Client: The target is the SPOR domain-containing protein from Paenacidovorax monticola.

Target sequence: MQAKRYYITVGVFADGANARKVDKQLRQAKLPTQVQTVGTNKGEYTRVRAGPFRKASEARAAARRIRAMGLEAVVFQQR

Starting nanobody, numbered sequentially: QVQLQESGGGSVQAGGSLKLSCAASGRTFSRYTMGWFRQAPGQDREFVATISRYGLTLYADSVKGRFTISRDNAKNTGYLQMNSLKPEDTAVYYCAAGKGFFGDSVGLYDYWGQGTQVTVSS

Modelled complex:
């Protein structure tokens, strides 16, 4: 059985420089981060997430902190 | 549905200032990320600035330090204060709003104003 992982999507960017600005704010808040390039039939985008978190409760607490910073925070469970 | 109306555009000399407004109607503005984009003739719409519904801001490098995005949710209005204007800032400026993720892509914004012209002369 794989360990459950939770992520919080914070933003999606066409310009990787803008993604790095948001990633920096998350790291300055001592949050774990993941920055991934996502390819689509319309081009490449950079997705910034907080995580991974092992527990849903940890992800929800982090989401509240991220929202308090003025960011959108949508929690996902990754299988 | 939300409807957006820009105002405050005009002509200024280089080094001057303008403040754009974006009035929202139809739905509560506070539920949306708001952005400003601009389009010069022959070019695609270019990201200028965005502000999350909770007040986080992001600026294009070309305007950072000169432009300030803000919002007044009680008045359903967004603003773009433009200082130290350059001829390169000449464009039609569009206000946009979206409920999706925070970001700089045109595709994240569902609602758009009609645009206001800003002209900066040497």
């Amino acid at each position: 059985m794989q360990a459950k992982r939770y992520y919080i999507t914070v933003g999606v960017f066409a310009d990787g420089a803008n993604a790095r600005k948001v990633d920096k704010q998350l790291r300055q808040a001592k949050l774990p981060t993941q920055v991934q390039t996502v390819g689509t039939n319309k081009g490449e985008y950079t997705r910034v997430r907080a995580g991974p978190f092992r527990k849903a409760s940890e992800a929800r607490a982090a989401a509240r902190r991220i929202r308090a910073m003025g960011l959108e925070a949508v929690v996902f469970q990754q299988r | 549905q939300v409807q957006l109306q820009e105002s405050g555009g005009g002509s200024v000399q280089a080094g001057g200032s303008l403040k754009l407004s974006c009035a929202a109607s139809g739905r509560t503005f506070s539920r949306y990320t708001m952005g400003w984009f601009r389009q010069a003739p022959g070019q695609d719409r270019e990201f200028v600035a965005t502000i999350s519904r909770y007040g986080l801001t992001l600026y294009a490098d070309s305007v950072k330090g000169r432009f300030t995005i803000s919002r007044d949710n009680a008045k359903n209005t967004g603003y773009l204060q433009m200082n130290s204007l350059k001829p390169e800032d000449t464009a039609v400026y569009y206000c946009a709003a979206g409920k999706g993720f925070f970001g700089d892509s045109v595709g994240l914004y569902d609602y758009w104003g009609q645009g206001t012209q800003v002209t900066v002369s040497s």

Consultant: Every structure and binding outcome here comes from prediction, not measurement.

Client: What happens when the binder's Leu58 goes to Phe?

Consultant: The modelled interaction gets weaker. In CDR2, Leu58 rests against the target's Phe13, Asn18 and Lys21. The Phe variant cannot be placed reliably, so crowding by the larger ring is only a guess.

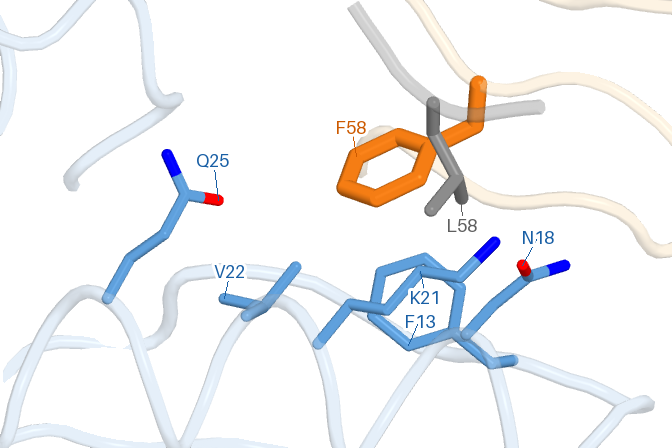
Leu58 to Phe near target Phe13, Asn18 and Lys21, with the old side chain gray, the new one orange and target residues blue. Dashes in these pictures mark polar contacts in a single prediction; the text follows the consensus of the predictions, so the two can differ.

Client: And Leu108 to Phe, in CDR3?

Consultant: It underperforms the starting design in silico. Leu108 only grazes the target's Val12, and the variant has no dependable pose to explain the loss.

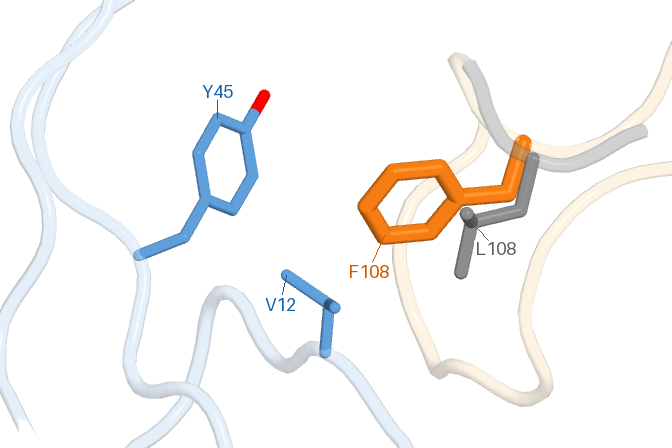
Leu108 to Phe near target Val12 and Tyr45.

Client: What about Leu58 to Arg?

Consultant: That is predicted to diminish binding. The pose is uncertain, but a positive charge may be unwelcome where leucine meets the target's Phe13 and the positively charged Lys21.

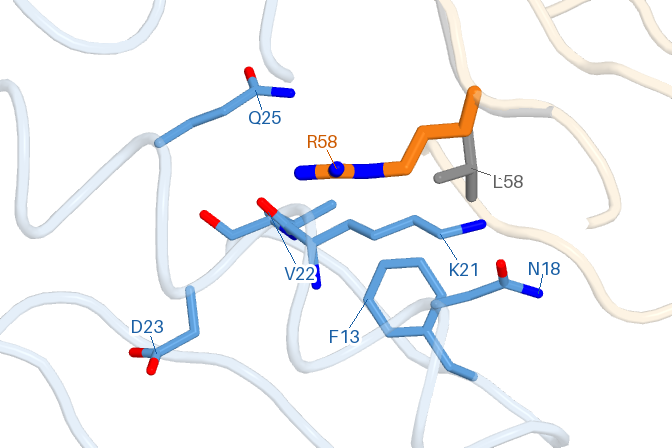
Leu58 to Arg, laid onto the earlier pose, near target Phe13, Asn18 and Lys21.

Client: How does Asp104 to Val fare?

Consultant: It ranks far worse. This CDR3 aspartate lies against the target's Phe13 and hydrogen-bonds to Asn18 and the backbone of Ala14 and Asp15. Valine's side chain cannot make such bonds, which plausibly explains why no convincing pose emerges.

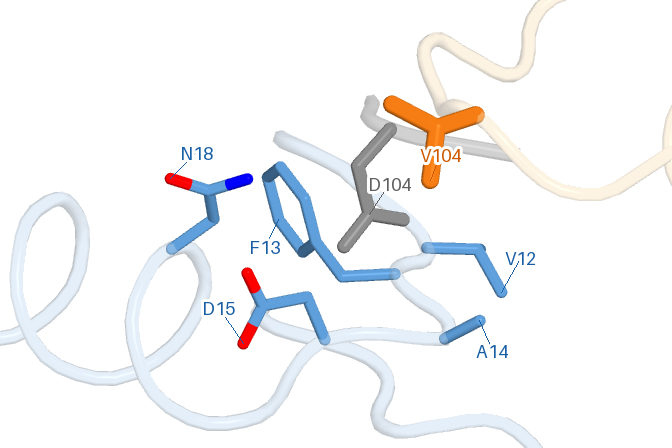
Asp104 to Val near target Phe13, Ala14, Asp15 and Asn18.

Client: And its neighbor, Gly103 to Ser?

Consultant: The modelled interaction gets stronger. Glycine just brushes the target's Val12 and Phe13, whereas serine hydrogen-bonds to the Val12 backbone. A small polar side chain seems well suited to this strand's exposed edge. With Ser103, this becomes the best design so far.

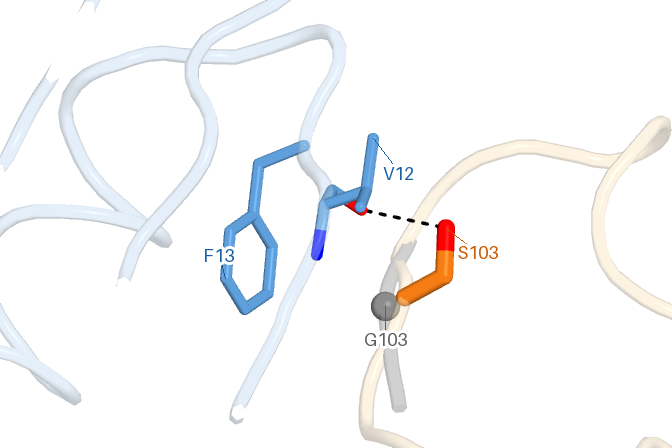
Gly103 to Ser near target Val12 and Phe13.

Client: The next round combines Leu58 to Phe with Tyr59 to Asp. What happens?

Consultant: The pair underperforms the Ser103 design in silico. Phe58 touches the target's Phe13 and Lys21, and trades Asn18 for Val22. Tyr59's backbone hydrogen bond to target Lys21 disappears, and Asp59 finds no lasting partner. Either could contribute, though Phe58 has already ranked worse alone.

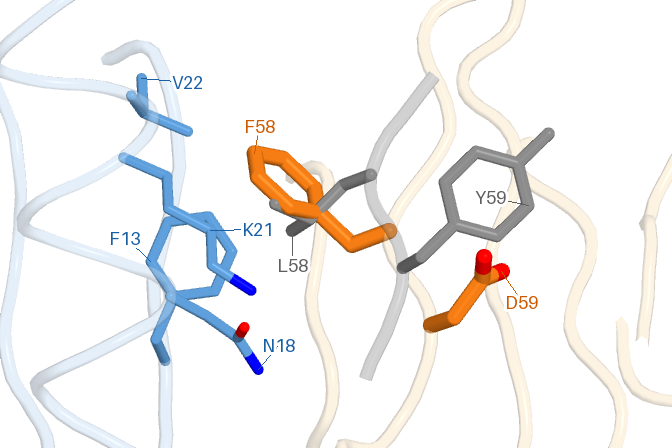
Leu58 to Phe and Tyr59 to Asp near target Phe13, Asn18, Lys21 and Val22.

Client: What does Thr33 to Val do, in CDR1?

Consultant: It is predicted to boost binding. Thr33 has no stable contact, while the similarly sized, nonpolar valine leans on the target's Glu72. The binder's Arg53 adds a backbone hydrogen bond to that glutamate, and Tyr54 now touches it too.

This tighter fit apparently outweighs the costs: Leu58 and Tyr59 lose target Lys21, the binder's Lys64 comes near that like charge, and Asp104 rests less closely on target Asn18. Val33 joins Ser103 in the best design so far.

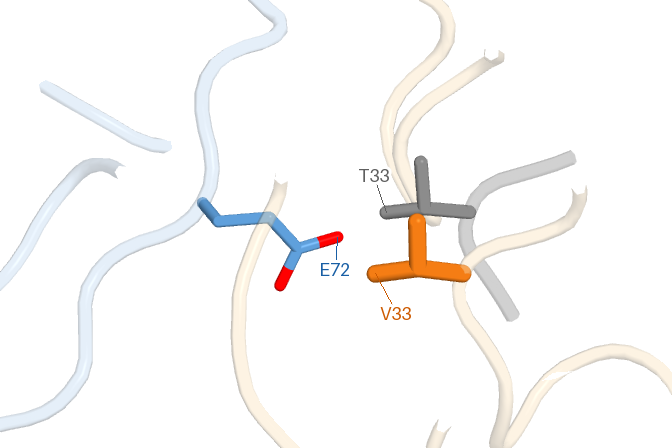
Thr33 to Val near target Glu72.

Client: How about Arg53 to Lys together with Tyr54 to Lys?

Consultant: The modelled interaction gets much weaker. Lys53 keeps the salt bridge to the target's Glu72, but its backbone bond moves to Gly70. Lys54 meets target Met69 and Gly70, giving up the tyrosine's contacts with Arg67 and Glu72. The binder's Val33 and Ser52 also leave Glu72. A salt bridge alone seems insufficient, although the two replacements cannot be judged separately.

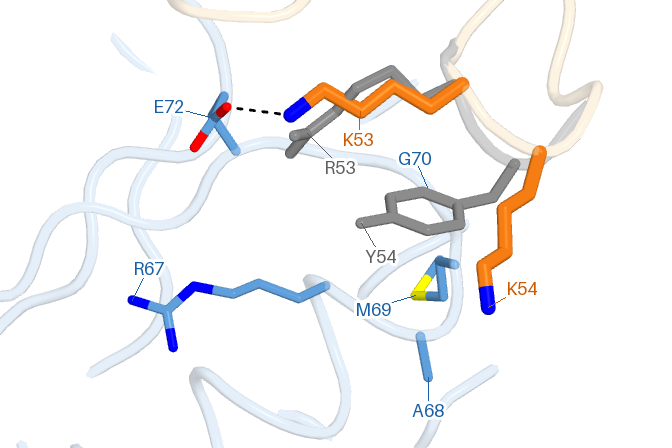
Arg53 to Lys and Tyr54 to Lys, with the old binder laid onto the new pose, near target Arg67, Met69, Gly70 and Glu72.

Client: And Thr28 to Pro?

Consultant: It ranks about the same and is not kept. Neither residue makes lasting contact with the target from this CDR1 position.

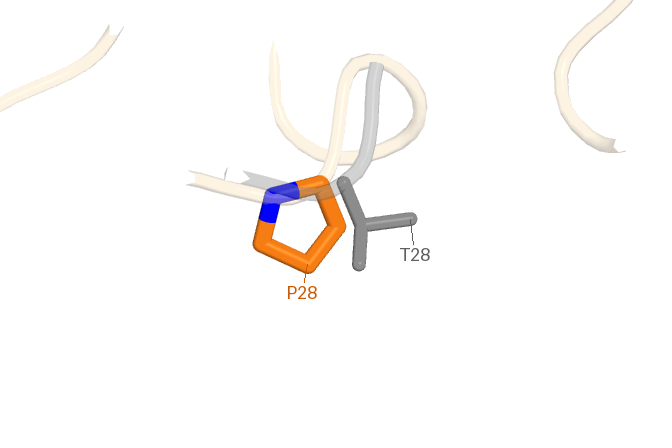
Thr28 to Pro, with no target residue close enough to draw.

Client: What comes of Arg53 to Leu?

Consultant: Predicted binding falls sharply. Leucine still touches the target's Glu72, but the salt bridge and backbone hydrogen bond are gone, and the binder's Val33 and Phe102 lose Glu72 as well. This single replacement suggests that arginine both pairs with the charge and holds the surrounding contacts in place.

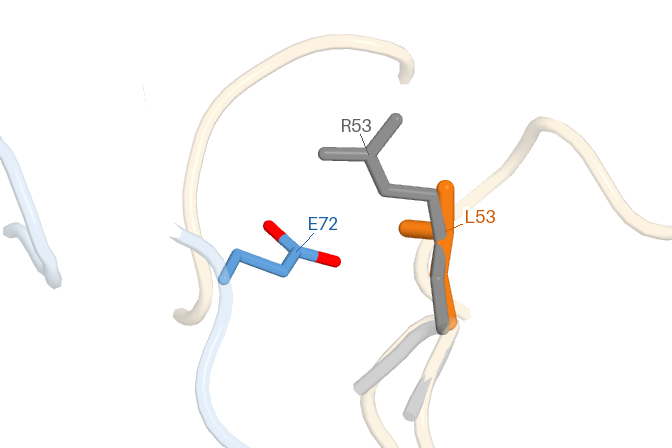
Arg53 to Leu near target Glu72.

Client: What about Phe101 to Leu with Leu108 to Phe?

Consultant: They perform on a par with the best design so far in silico, and neither is kept. Leu101 retains the target's Thr9 and Val12 but no longer reaches Val74 or Phe76. Phe108 adds target Val12 to the Tyr45 contact that leucine makes in this design. Phe108's earlier penalty is not apparent, but the surrounding sequence differs.

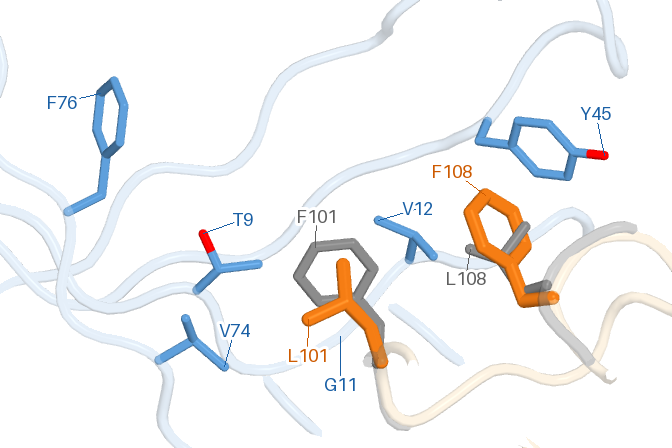
Phe101 to Leu and Leu108 to Phe near target Thr9, Val12, Tyr45, Val74 and Phe76.

Client: How does Asp104 to Tyr turn out?

Consultant: It underperforms badly in silico, with no trustworthy pose. Aspartate sits near the like charge of target Asp15, yet both neutral replacements rank far worse. A short carboxylate probably fits the hydrogen-bond donors around target Ala14, Asp15 and Asn18 in a way a bulky ring cannot.

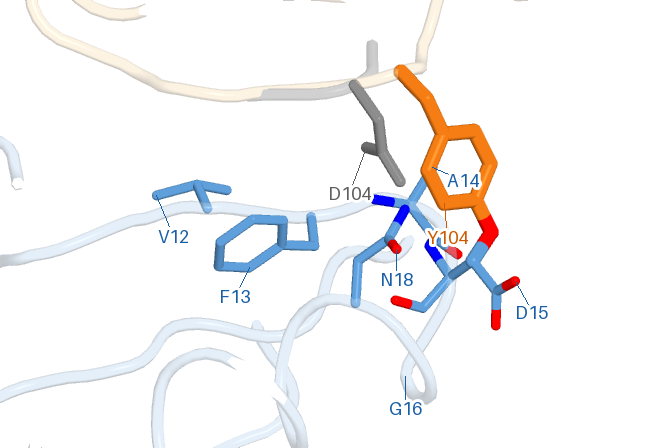
Asp104 to Tyr near target Phe13, Ala14, Asp15 and Asn18.

Client: And Lys99 to Ser?

Consultant: Predicted binding is essentially unchanged, so Lys99 stays. Although it belongs to CDR3, neither side chain engages the target consistently.

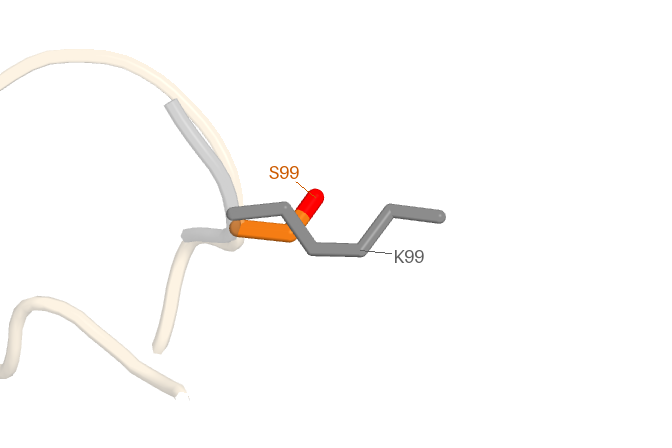
Lys99 to Ser, with no target residue close enough to draw.

Client: What does Phe101 to Ile do?

Consultant: The ranking holds level, and Phe101 remains. Isoleucine keeps the target's Val12 while losing Thr9, Val74 and Phe76. The ring's extra reach therefore appears to add little.

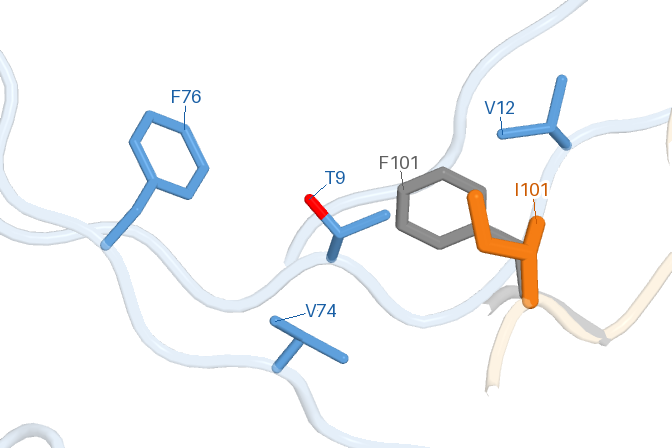
Phe101 to Ile near target Thr9, Val12, Val74 and Phe76.

Client: And Phe102 to Ser?

Consultant: The modelled interaction is about as strong, and the replacement is not adopted. Serine loses the ring's contacts with target Val22 and Glu72, but still touches Phe13, keeps the backbone-to-backbone hydrogen bond with Val12 and adds one with Val10. Backbone pairing may matter more here than side-chain size, or the new bond may offset the losses.

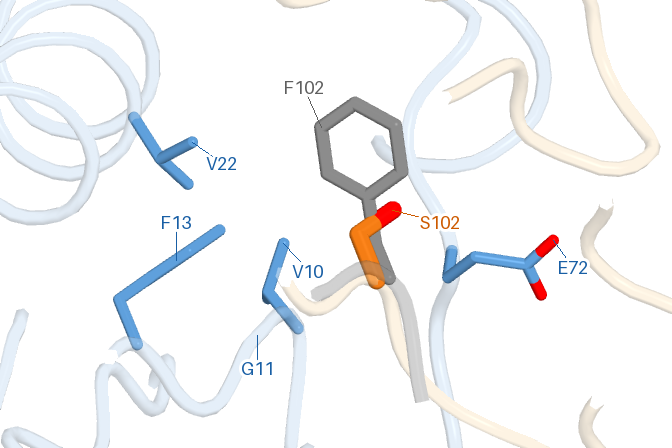
Phe102 to Ser near target Val10, Phe13, Val22 and Glu72.

Client: What happens with Leu58 to Ser?

Consultant: It is predicted to diminish binding greatly. Leucine covers the target's Phe13 and Asn18, and the serine variant has no reliable pose. With aromatic, charged and small polar replacements all ranking lower, this spot seems to want a medium-sized aliphatic side chain.

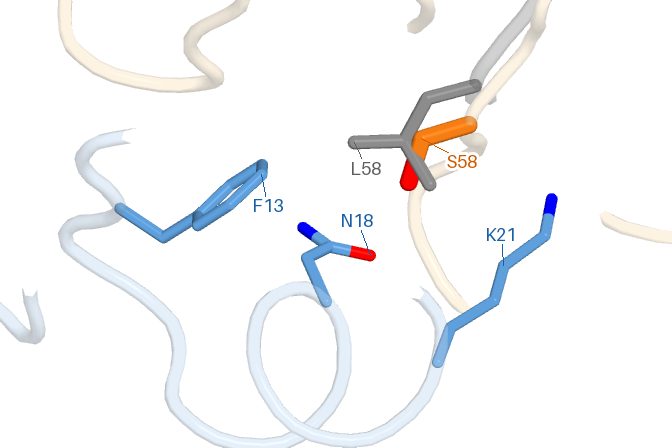
Leu58 to Ser near target Phe13, Asn18 and Lys21.

Client: How about Phe102 to Pro?

Consultant: That ranks far worse. Proline touches only the target's Glu72, losing Phe13, Val22 and the backbone bond to Val12. It has no backbone NH to donate and it restricts the loop's shape. Since serine is tolerated, disrupted backbone pairing is a likelier cause than the missing ring.

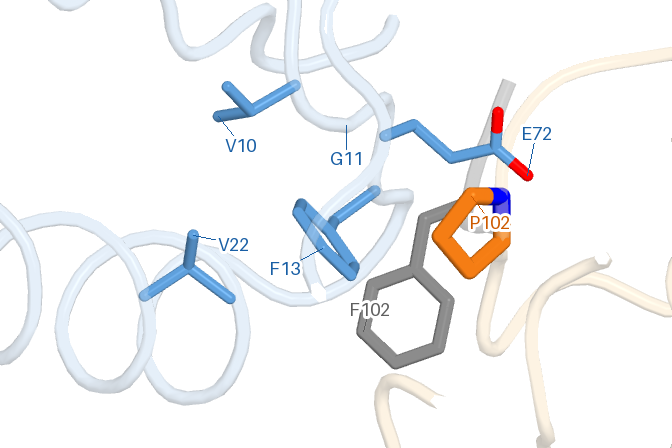
Phe102 to Pro near target Val10, Phe13, Val22 and Glu72.

Client: And Ser52 to Phe along with Arg53 to His?

Consultant: Together they make the modelled interaction far weaker. Phe52 lies against the target's Gly70 and Leu71, without serine's hydrogen bond to the Gly70 backbone. His53 loses Glu72 and pairs with the backbone of target Met69 instead, while the binder's Tyr54 leaves Arg67 and Gly70. CDR2 appears displaced, but the blame cannot be divided.

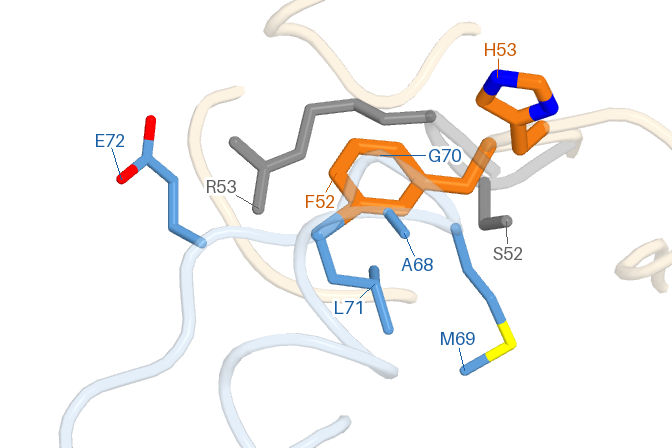
Ser52 to Phe and Arg53 to His, with the old binder laid onto the new pose, near target Met69, Gly70, Leu71 and Glu72.

Client: What about Leu56 to Arg with Gly107 to Glu?

Consultant: This pair outperforms the best design so far in silico, and both are kept. Arg56 preserves leucine's contacts with the target's Gly70 and Leu71, including the backbone bond to Gly70, while its long polar side chain adds a hydrogen bond to Gln25. Gly107 only skims target Lys42 and Tyr45, whereas Glu107 settles against Lys42. Those opposite charges may help, though no salt bridge is modelled. Neither replacement appears alone, so the credit belongs to the pair.

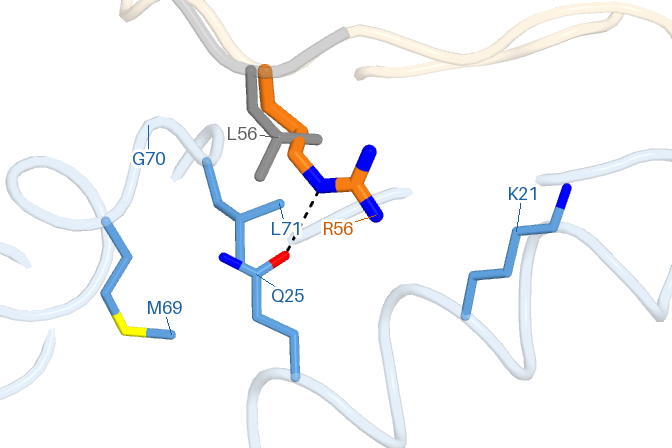
Leu56 to Arg near target Gln25, Gly70 and Leu71.

Client: Which design comes out best overall?

Consultant: That one, carrying Thr33 to Val, Leu56 to Arg, Gly103 to Ser and Gly107 to Glu. It ranks far better than the start, and its interface is predicted with confidence.

Final sequence: QVQLQESGGGSVQAGGSLKLSCAASGRTFSRYVMGWFRQAPGQDREFVATISRYGRTLYADSVKGRFTISRDNAKNTGYLQMNSLKPEDTAVYYCAAGKGFFSDSVELYDYWGQGTQVTVSS

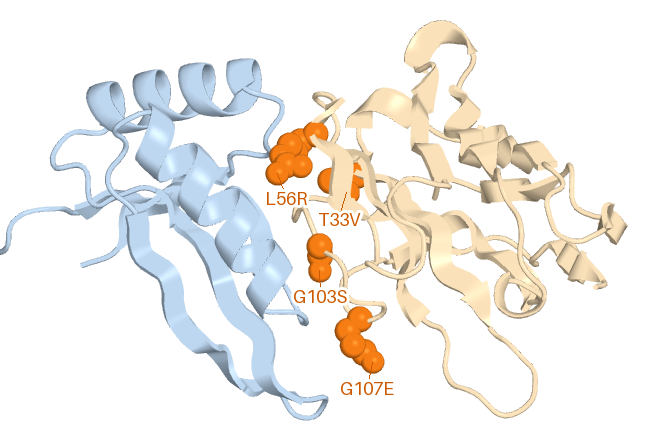
The final complex, with the target pale blue, the binder pale orange and side chains that differ from the start as orange spheres.

Client: So what does this target want from a binder?

Consultant: The predictions favor a hold on two areas. Along the target's stretch from Val12 to Asn18, they favor a backbone free to hydrogen-bond at binder position 102, a small polar serine at 103, aspartate at 104 and leucine at 58. Around target Gly70 and Glu72, they favor arginine at binder position 53 and valine at 33, with Ser52 and Tyr54 retained, though those two are never varied alone. At the edges, Arg56 and Glu107 are favored together, reaching target Gln25 and Lys42.

Binder position 101 tolerates smaller hydrophobic side chains, and the replacements at 28 and 99 make little difference. The predictions argue against proline at 102, valine or tyrosine at 104, aromatic, positively charged or small polar residues at 58, and giving up Arg53.